# Mutating a nanobody against Smoothelin-like protein 2

The target is Smoothelin-like protein 2 from Percomorphaceae, possibly a single domain of it.

Target sequence: MYEKNIEIQNFSSSWSDGMAFCALVHSFFPIEFDYTSLLPANRKQNFELAFGTAELKAGCDRLIEVDDMMIMGRKPDPMCVFTYVQSLYNHLRKFE

Starting nanobody (numbered sequentially, as is the target): EVQLVESGGGLVQAGGSLRLSCVASGITLRNRHLAWYRQPPGNERDWVATIVDDITDYADSVKGRFTVSRDNAKNTLYLQMNSLEPEDTATYYCWDKNNSIWGQGTLVTVSS

A model of the two together, with the target as the first chain:
């Protein structure tokens, strides 16, 4: 369910529409938002929702700003994305 | 005030070389996550190369042709671009992840 509408192939393009970030965060906080209503085209909303929810609920600082993700196209810096995804997981797993 | 200023862009024929510079003020570039991005006309800003300390990484389309480097004494990030192709035509931006700051860009045009 949480991986529906995403295919994780890398730490660059697979994260560029915000759906993978939302799926990751939603898997730990399923009542905070409705993942099934999210659309890949709503990139800014997806980033704001995922980054904001992780920050508010898990205390995970934003290692990438939403505005930077919006400026970055479909191929963001994979080292940057990987680092943030690791930080997200490390904070979120405390709520398993 | 923190600023990044790119320079070194221009018009070059295919097969040629250019070296871009990104000079920082208000911060030091030592130990920072720094990257080059490029925006082809009518397209999104795509990642080109990253340097974090001594570790570098490159987009597949530029690997072997481009080299990113940093001169801490001059507080400058460089992008050496060799064997340029028309597909490399873009405005090139430097980015400092730690401060979330972009330069204003420098235009590179590669003619066939």
């Amino acid at each position: 369910m949480y991986e529906k509408n995403i295919e994780i192939q890398n730490f660059s393009s697979s994260w560029s529409d915000g759906m993978a970030f939302c799926a990751l965060v939603h898997s730990f906080f399923p009542i905070e938002f409705d993942y099934t209503s999210l659309l890949p085209a709503n990139r800014k909303q997806n980033f704001e929702l995922a980054f904001g929810t992780a920050e508010l609920k898990a205390g995970c600082d934003r290692l990438i700003e939403v505005d930077d993700m919006m400026i970055m196209g479909r191929k963001p810096d994979p080292m940057c994305v990987f680092t943030y995804v690791q930080s997200l997981y490390n904070h979120l797993r405390k709520f398993e | 005030e923190v600023q990044l200023v790119e320079s070194g862009g221009g018009l070059v024929q295919a097969g040629g070389s250019l070296r871009l510079s990104c000079v920082a003020s208000g911060i030091t570039l030592r130990n920072r996550h720094l990257a080059w991005y490029r925006q082809p006309p009518g397209n999104e800003r795509d990642w080109v190369a990253t340097i974090v300390d001594d570790i570098t990484d490159y987009a597949d389309s530029v690997k072997g042709r481009f080299t990113v480097s940093r001169d801490n004494a001059k507080n400058t990030l460089y992008l050496q671009m060799n064997s340029l192709e028309p597909e490399d035509t873009a405005t090139y931006y430097c980015w400092d992840k730690n401060n979330s700051i972009w330069g204003q860009g420098t235009l590179v045009t590669v003619s066939s």

Every structure and outcome here comes from a computational prediction, and none has been measured in a laboratory.

## 1. Thr50His/Asp54Gly

Both mutations lie in the binder's CDR2. Thr50 hydrogen-bonds to the target's Asp77 and packs against it, while Asp54 has no lasting contact. Compared with the starting design, the mutant is predicted to bind better, and it becomes the running best.

His50 keeps the threonine's interactions and also reaches the target's Met79, and the binder's Trp47 gains a hydrogen bond to Asp77. Gly54 stays out of contact. A ring that donates a hydrogen bond while covering a methionine plausibly helps, although the two mutations cannot be credited separately.

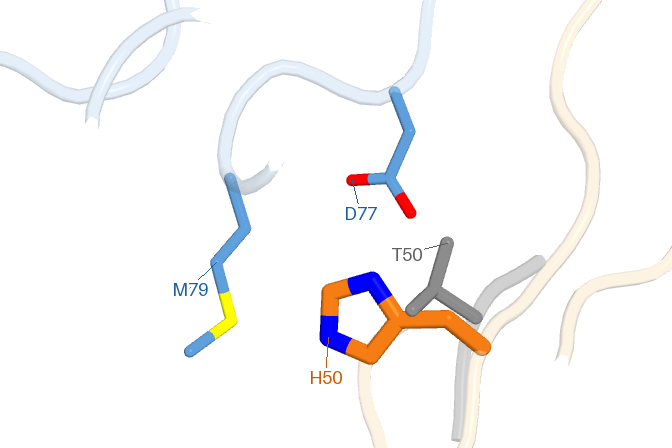
Thr50His with the target's Asp77 and Met79, showing the old side chain in gray, the new one in orange and target residues in blue. Each close-up shows one of several predicted models, with close polar atoms joined by dashes; the discussion ignores those that don't recur across predictions.

## 2. Trp95Leu

Trp95, in CDR3, rests against the target's Asp68, Met72 and Cys80. The Trp95Leu variant is predicted to lose much of its affinity and is dropped.

No reliable complex emerges, so there are no new contacts to read. Leucine is hydrophobic too, but it is probably too small to span the surface that the broad indole ring covers.

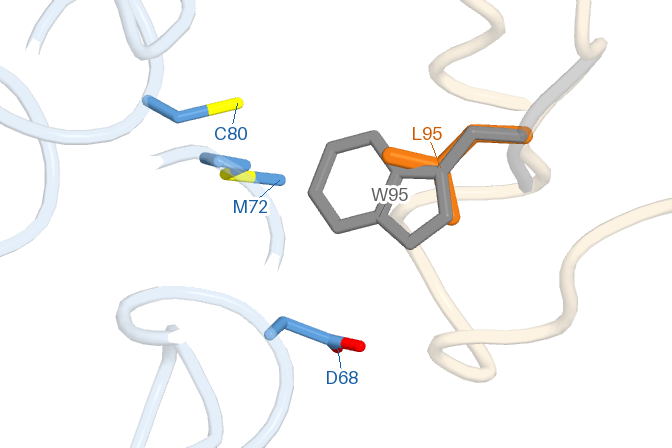
Trp95Leu, overlaid on the earlier design's pose, with the target's Asp68, Met72 and Cys80.

## 3. His33Arg

In CDR1, His33 hydrogen-bonds to the target's Asp77 and lies against Met79 and Cys80. With His33Arg in place, the running best is expected to remain by far the better binder.

The mutant finds no dependable pose. Arginine might seem a natural partner for an aspartate, but its long, flexible chain may fit poorly where a compact ring sat.

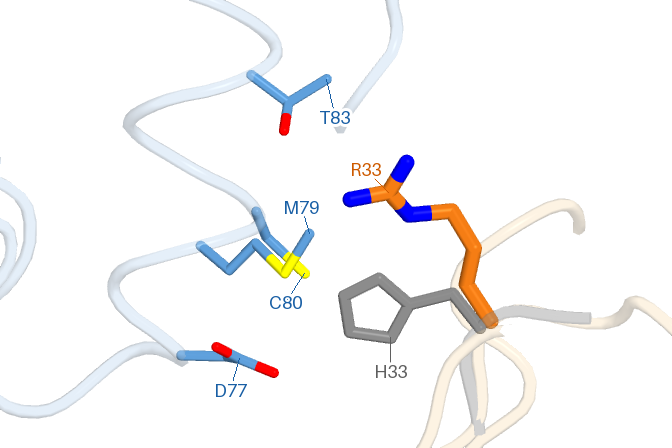
His33Arg, overlaid on the earlier design's pose, with the target's Asp77, Met79, Cys80 and Thr83.

## 4. Ser100Tyr

Ser100, in CDR3, forms a hydrogen bond with Asp68 on a target helix. Against the running best, Ser100Tyr comes out far worse in predicted binding and is set aside.

Its placement on the target is uncertain. Tyrosine retains a hydroxyl but holds it much farther from the backbone, which probably sacrifices the bond to Asp68.

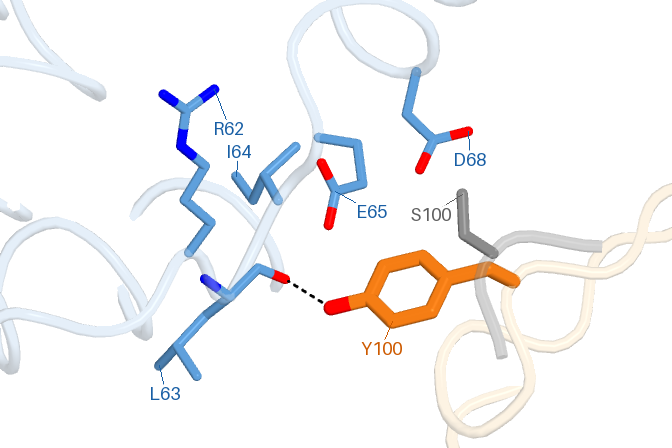
Ser100Tyr with the target's Arg62, Leu63, Ile64, Glu65 and Asp68.

## 5. His33Ser/His50Trp

The binder's His33 and His50 each hydrogen-bond to the target's Asp77 and touch Met79, and His33 also meets Cys80. This variant loses a great deal of predicted affinity and is not kept.

No convincing binding mode appears. Serine may leave a gap and tryptophan may crowd the aspartate, and either could account for the loss.

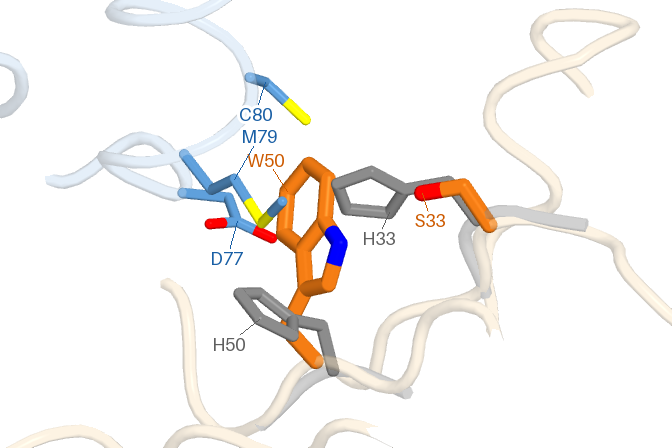
His33Ser/His50Trp, overlaid on the earlier design's pose, with the target's Asp77, Met79 and Cys80.

## 6. Lys97Ile

Lys97, in CDR3, packs against the target's Cys80 and hydrogen-bonds to the backbone of Leu63. If Lys97Ile is introduced, the running best is predicted to stay well ahead as a binder.

Ile97 still touches Cys80 and adds the target's Thr83, but the bond to Leu63 is gone. Lysine combines a greasy stem with a polar tip, and extra packing apparently cannot replace the tip.

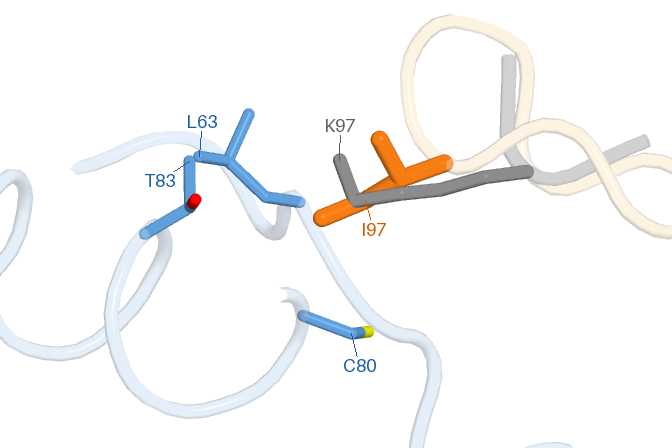
Lys97Ile with the target's Leu63, Cys80 and Thr83.

## 7. Ser100Val

Valine replaces the binder serine that hydrogen-bonds to the target's Asp68. Relative to the running best, modelled binding is far worse, and Ser100 stays.

The complex cannot be placed with confidence. Valine is much smaller than tyrosine, so bulk alone is an unlikely explanation for both results. Loss of a well-positioned hydroxyl fits them better.

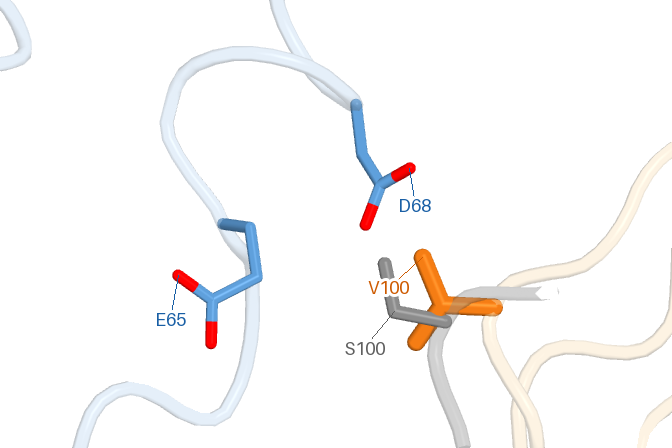
Ser100Val with the target's Glu65 and Asp68.

## 8. His33Tyr

Tyrosine replaces the CDR1 histidine that bonds to the target's Asp77 and leans on Met79 and Cys80. The His33Tyr variant gains predicted affinity and becomes the running best.

Tyr33 keeps the hydrogen bond to Asp77, packs against Asp77 and Cys80, and adds a hydrogen bond to the Cys80 backbone, though it gives up Met79. Unlike arginine or serine, it preserves the pairing of an aromatic ring with a donor, which seems to suit this site.

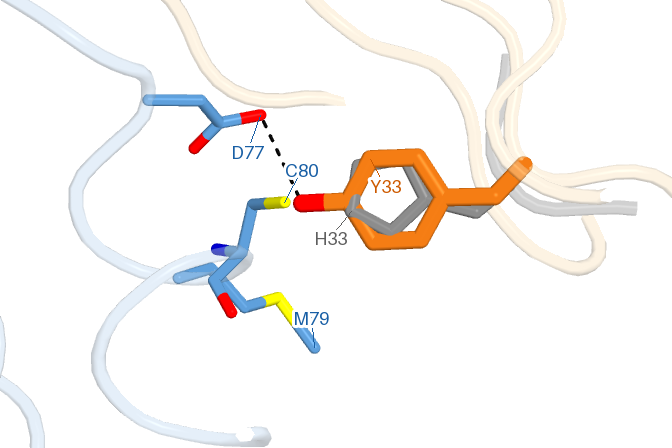
His33Tyr with the target's Asp77, Met79 and Cys80.

## 9. Ala35Asn/Thr56Leu

Neither Ala35 in CDR1 nor Thr56 in CDR2 makes steady contact with the target. With Ala35Asn/Thr56Leu, the running best is expected to be much the stronger binder, so it stands.

The mutant has no trustworthy pose, and lost contacts cannot explain that. Either mutation might disturb the binder's own shape or the placement of nearby side chains.

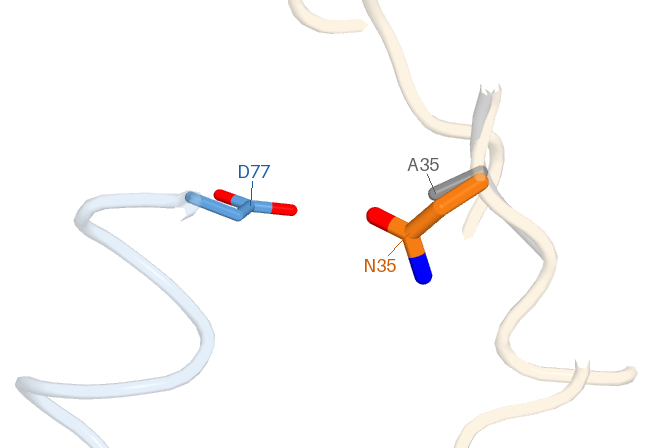
Ala35Asn, overlaid on the earlier design's pose, with the target's Asp77.

## 10. Val52Gln

Val52, in CDR2, touched the target's Met79 in the starting design but has no persistent contact in the running best. Val52Gln is about equivalent in predicted binding and is not adopted.

Gln52 also stays clear of the target. The binder's Tyr33 loses its bond to the target's Cys80 backbone at little apparent cost, suggesting that this bond is dispensable.

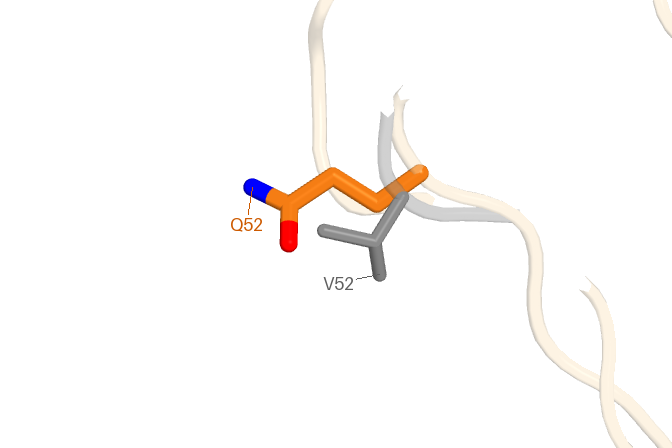
Val52Gln, with no target residue near enough to be drawn.

## 11. Tyr33Gly

The binder's Tyr33 packs against and hydrogen-bonds to the target's Asp77 and Cys80, the latter through its backbone. The Tyr33Gly variant is computed to lose much of its affinity and is discarded.

Gly33 makes no steady contact, and the binder's Lys97 lets go of the target's Leu63. A new backbone hydrogen bond between framework Arg45 and the target's Ile71 does not compensate. The ring at 33 appears to be an anchor.

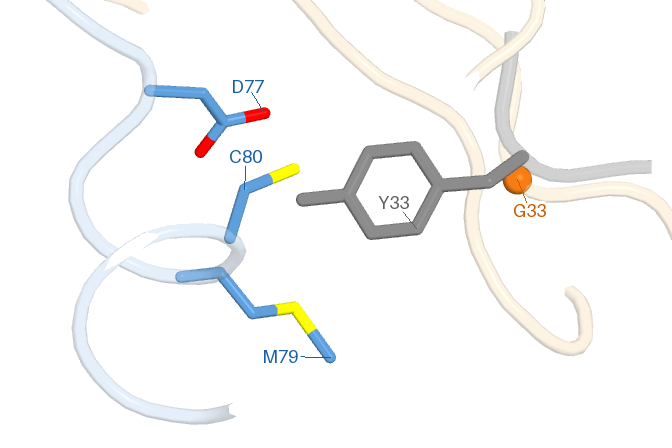
Tyr33Gly with the target's Asp77, Met79 and Cys80.

## 12. Ala35Asn/Val52Gln

The binder's Ala35 and Val52 both lack regular contact with the target. Should these mutations go ahead, the running best is predicted to bind far better, so it is retained.

No reliable complex forms in the prediction. Because Val52Gln alone was roughly neutral, suspicion falls on Asn35 in this background, or on the combination. The contacts offer no mechanism.

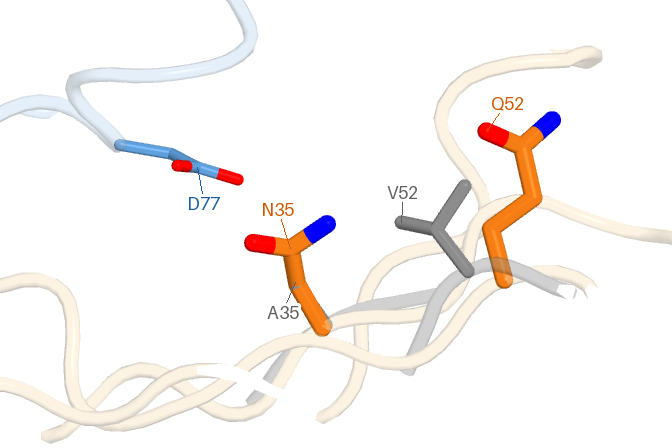
Ala35Asn/Val52Gln with the target's Asp77.

## 13. Thr56Leu

Thr56 in CDR2, which has no steady partner on the target, now changes alone. Beside the running best, Thr56Leu is worse in predicted binding and is left behind.

Leu56 makes no contact either, so the interface does not explain the decline. It is milder than in mutant 9, which suggests that Asn35 added to the loss there.

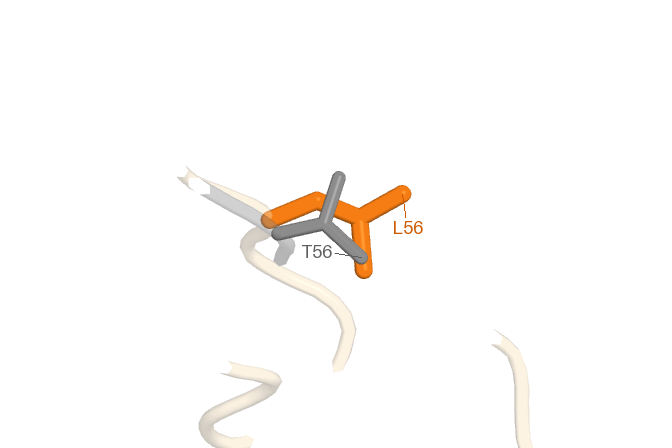
Thr56Leu, with no target residue near enough to be drawn.

## 14. Ser100Asp

Aspartate takes the place of the CDR3 serine bonded to the target's Asp68. The Ser100Asp variant suffers a large loss of predicted affinity and is not carried forward.

Its pose is unresolved. Aspartate is small and polar, but when charged it cannot donate a hydrogen bond, and it is likely to be repelled by the target's Asp68 and nearby Glu65.

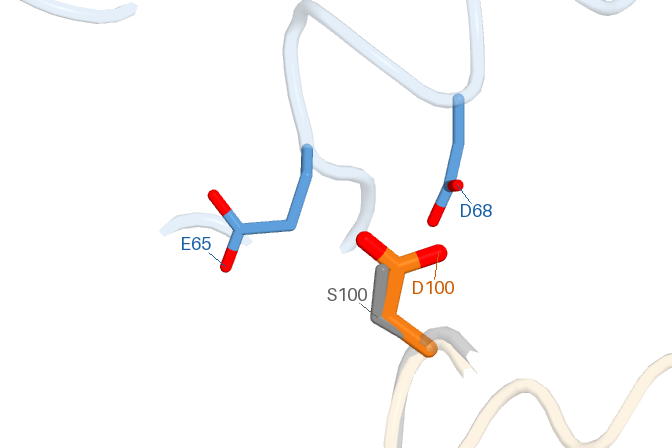
Ser100Asp, overlaid on the earlier design's pose, with the target's Glu65 and Asp68.

## 15. Lys97Asn/Ser100Tyr

In CDR3, Lys97 holds the target's Leu63 backbone and touches Cys80, while Ser100 bonds to Asp68. With both mutated, the running best is expected to remain the better binder.

Asn97 only grazes Cys80. Tyr100 leaves Asp68 to pack against Leu63 and bond to its backbone. The binder's Arg45 gains a backbone bond to the target's Ile71, but Trp95 loses its contact with Cys80. Taking over the lysine's partner may explain why tyrosine costs less here than in mutant 4, although the background also differs at position 33.

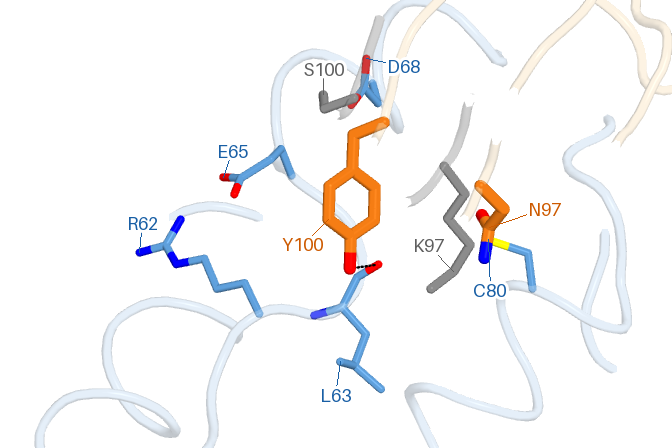
Lys97Asn/Ser100Tyr with the target's Arg62, Leu63, Glu65, Asp68 and Cys80.

## 16. Lys97Leu/Ser100Arg

The same binder residues change, Lys97 from its place by the target's Leu63 and Cys80, and Ser100 from its bond with Asp68. Set against the running best, predicted binding is far worse, and the mutant is dropped.

Leu97 retains only Cys80. Arg100 packs against the target's Glu65, forms a salt bridge with it and bonds to the Arg62 backbone. Again the binder's Arg45 gains the Ile71 backbone bond and Trp95 parts from Cys80. Even a salt bridge seems a poor exchange for the original bonds to Leu63 and Asp68.

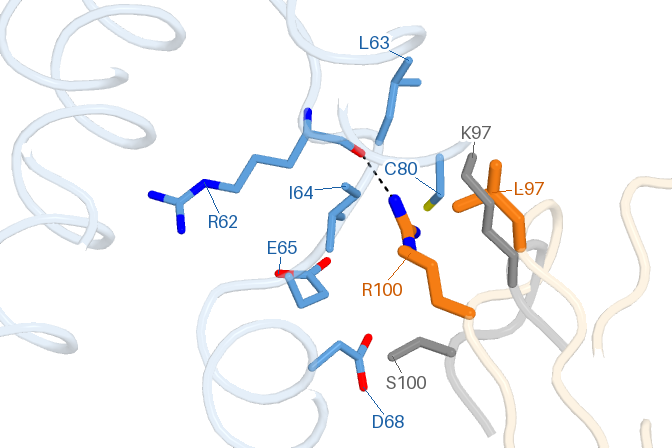
Lys97Leu/Ser100Arg with the target's Arg62, Leu63, Ile64, Glu65, Asp68 and Cys80.

## 17. Tyr33Phe/His50Ser

The binder's Tyr33 and His50 both hydrogen-bond to and pack against the target's Asp77. Tyr33 also engages Cys80, and His50 covers Met79. This variant is modelled to lose affinity heavily and is not kept.

Phe33 preserves the packing but forms no hydrogen bonds, while Ser50 preserves the bond to Asp77 but loses the packing. The site may need both functions at each position, though the blame cannot be divided.

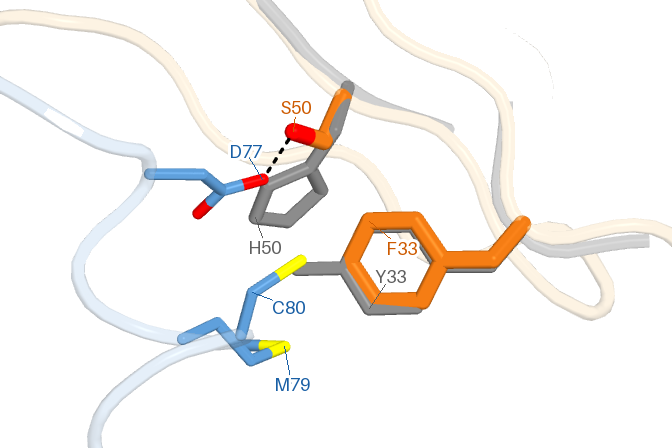
Tyr33Phe/His50Ser with the target's Asp77, Met79 and Cys80.

## 18. Tyr33Val/Lys97Pro

Tyr33 in CDR1 bonds to the target's Asp77, Lys97 in CDR3 bonds to the Leu63 backbone, and both touch Cys80. If this pair of mutations is made, the running best is predicted to keep a wide lead in binding.

No credible pose results. Neither new side chain can donate a hydrogen bond, and proline may also distort CDR3, so either mutation could be responsible.

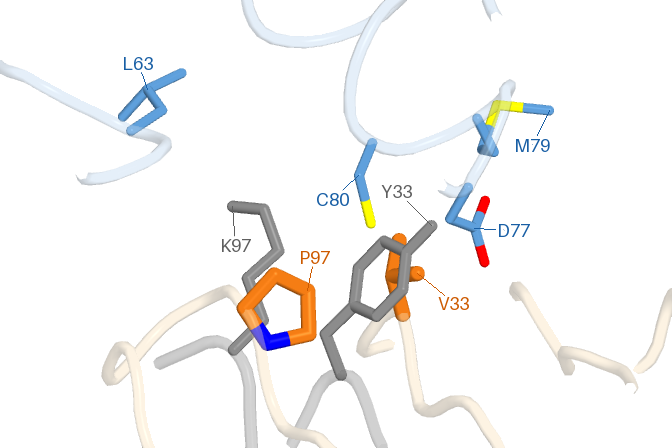
Tyr33Val/Lys97Pro, overlaid on the earlier design's pose, with the target's Leu63, Asp77, Met79 and Cys80.

## 19. Arg32His/Ala35Asn

Arg32 and Ala35 both lie in CDR1, without steady target contacts. Compared with the running best, the mutant is predicted to bind better, and both mutations are carried forward.

His32 stays off the target, and Asn35 just brushes the target's Asp77 and Cys80. Framework Tyr37 gains packing against the target's Pro76, while Tyr33 loses its bond to the Cys80 backbone. These small shifts do not clearly explain the gain. Asn35 accompanied large losses in mutants 9 and 12, so its effect may depend on its neighbors, but Arg32His is never tested alone.

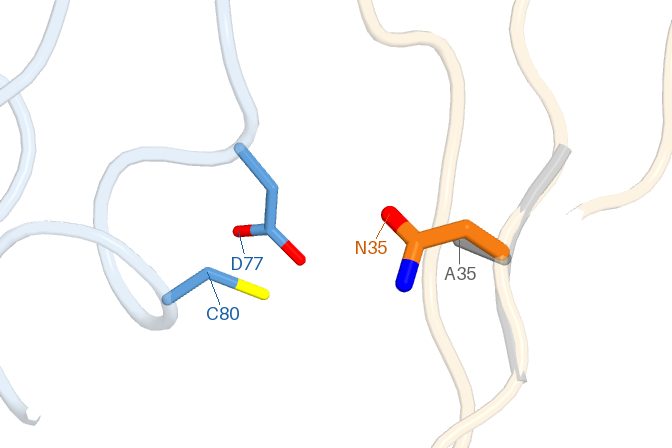
Ala35Asn with the target's Asp77 and Cys80.

## The final design

The best design overall is mutant 19, which carries Arg32His/His33Tyr/Ala35Asn/Thr50His/Asp54Gly. It is predicted to bind far better than the starting nanobody, with a confidently modelled interface.

Final sequence: EVQLVESGGGLVQAGGSLRLSCVASGITLRNHYLNWYRQPPGNERDWVAHIVDGITDYADSVKGRFTVSRDNAKNTLYLQMNSLEPEDTATYYCWDKNNSIWGQGTLVTVSS

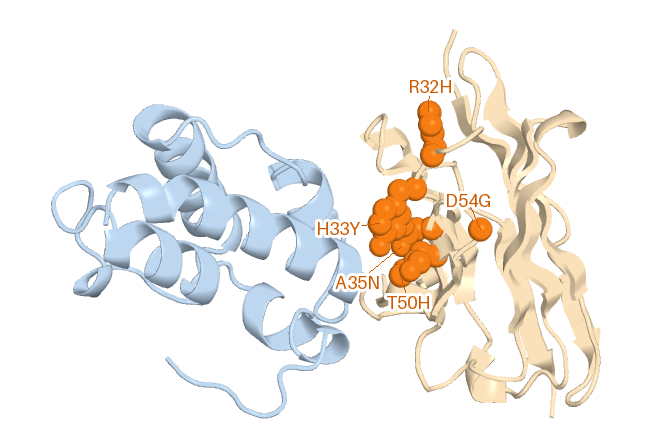
The whole final complex, with the target in pale blue, the binder in pale orange and the side chains that differ from the start as orange spheres.

## What this target wants from a binder

The predictions favor surrounding the target's Asp77 with residues that both hydrogen-bond and pack. Binder Tyr33 and His50 do this while covering the target's Cys80 and Met79 respectively, helped by framework Trp47. His33Tyr is the only improvement traceable to a single mutation.

In CDR3, they favor a broad aromatic at 95 against the target's Asp68 and Met72, a lysine at 97 reaching the Leu63 backbone, and a small hydroxyl at 100 for Asp68.

The framework supplies much of the remaining interface, though it is never mutated here. Binder Tyr37 and Trp47 lie along the target loop from Met72 to Asp77, Glu44 forms a salt bridge with Arg74, Arg45 packs against Ile71, and Trp102 meets Asp68, Ile71 and Met72.

The predictions argue against losing the polar ring at binder position 33, shrinking Trp95, making position 97 purely hydrophobic, or giving up the Ser100 bond for new contacts. Positions with little or no contact, such as 35 and 56, also call for care, and Asn35 is favored only alongside His32.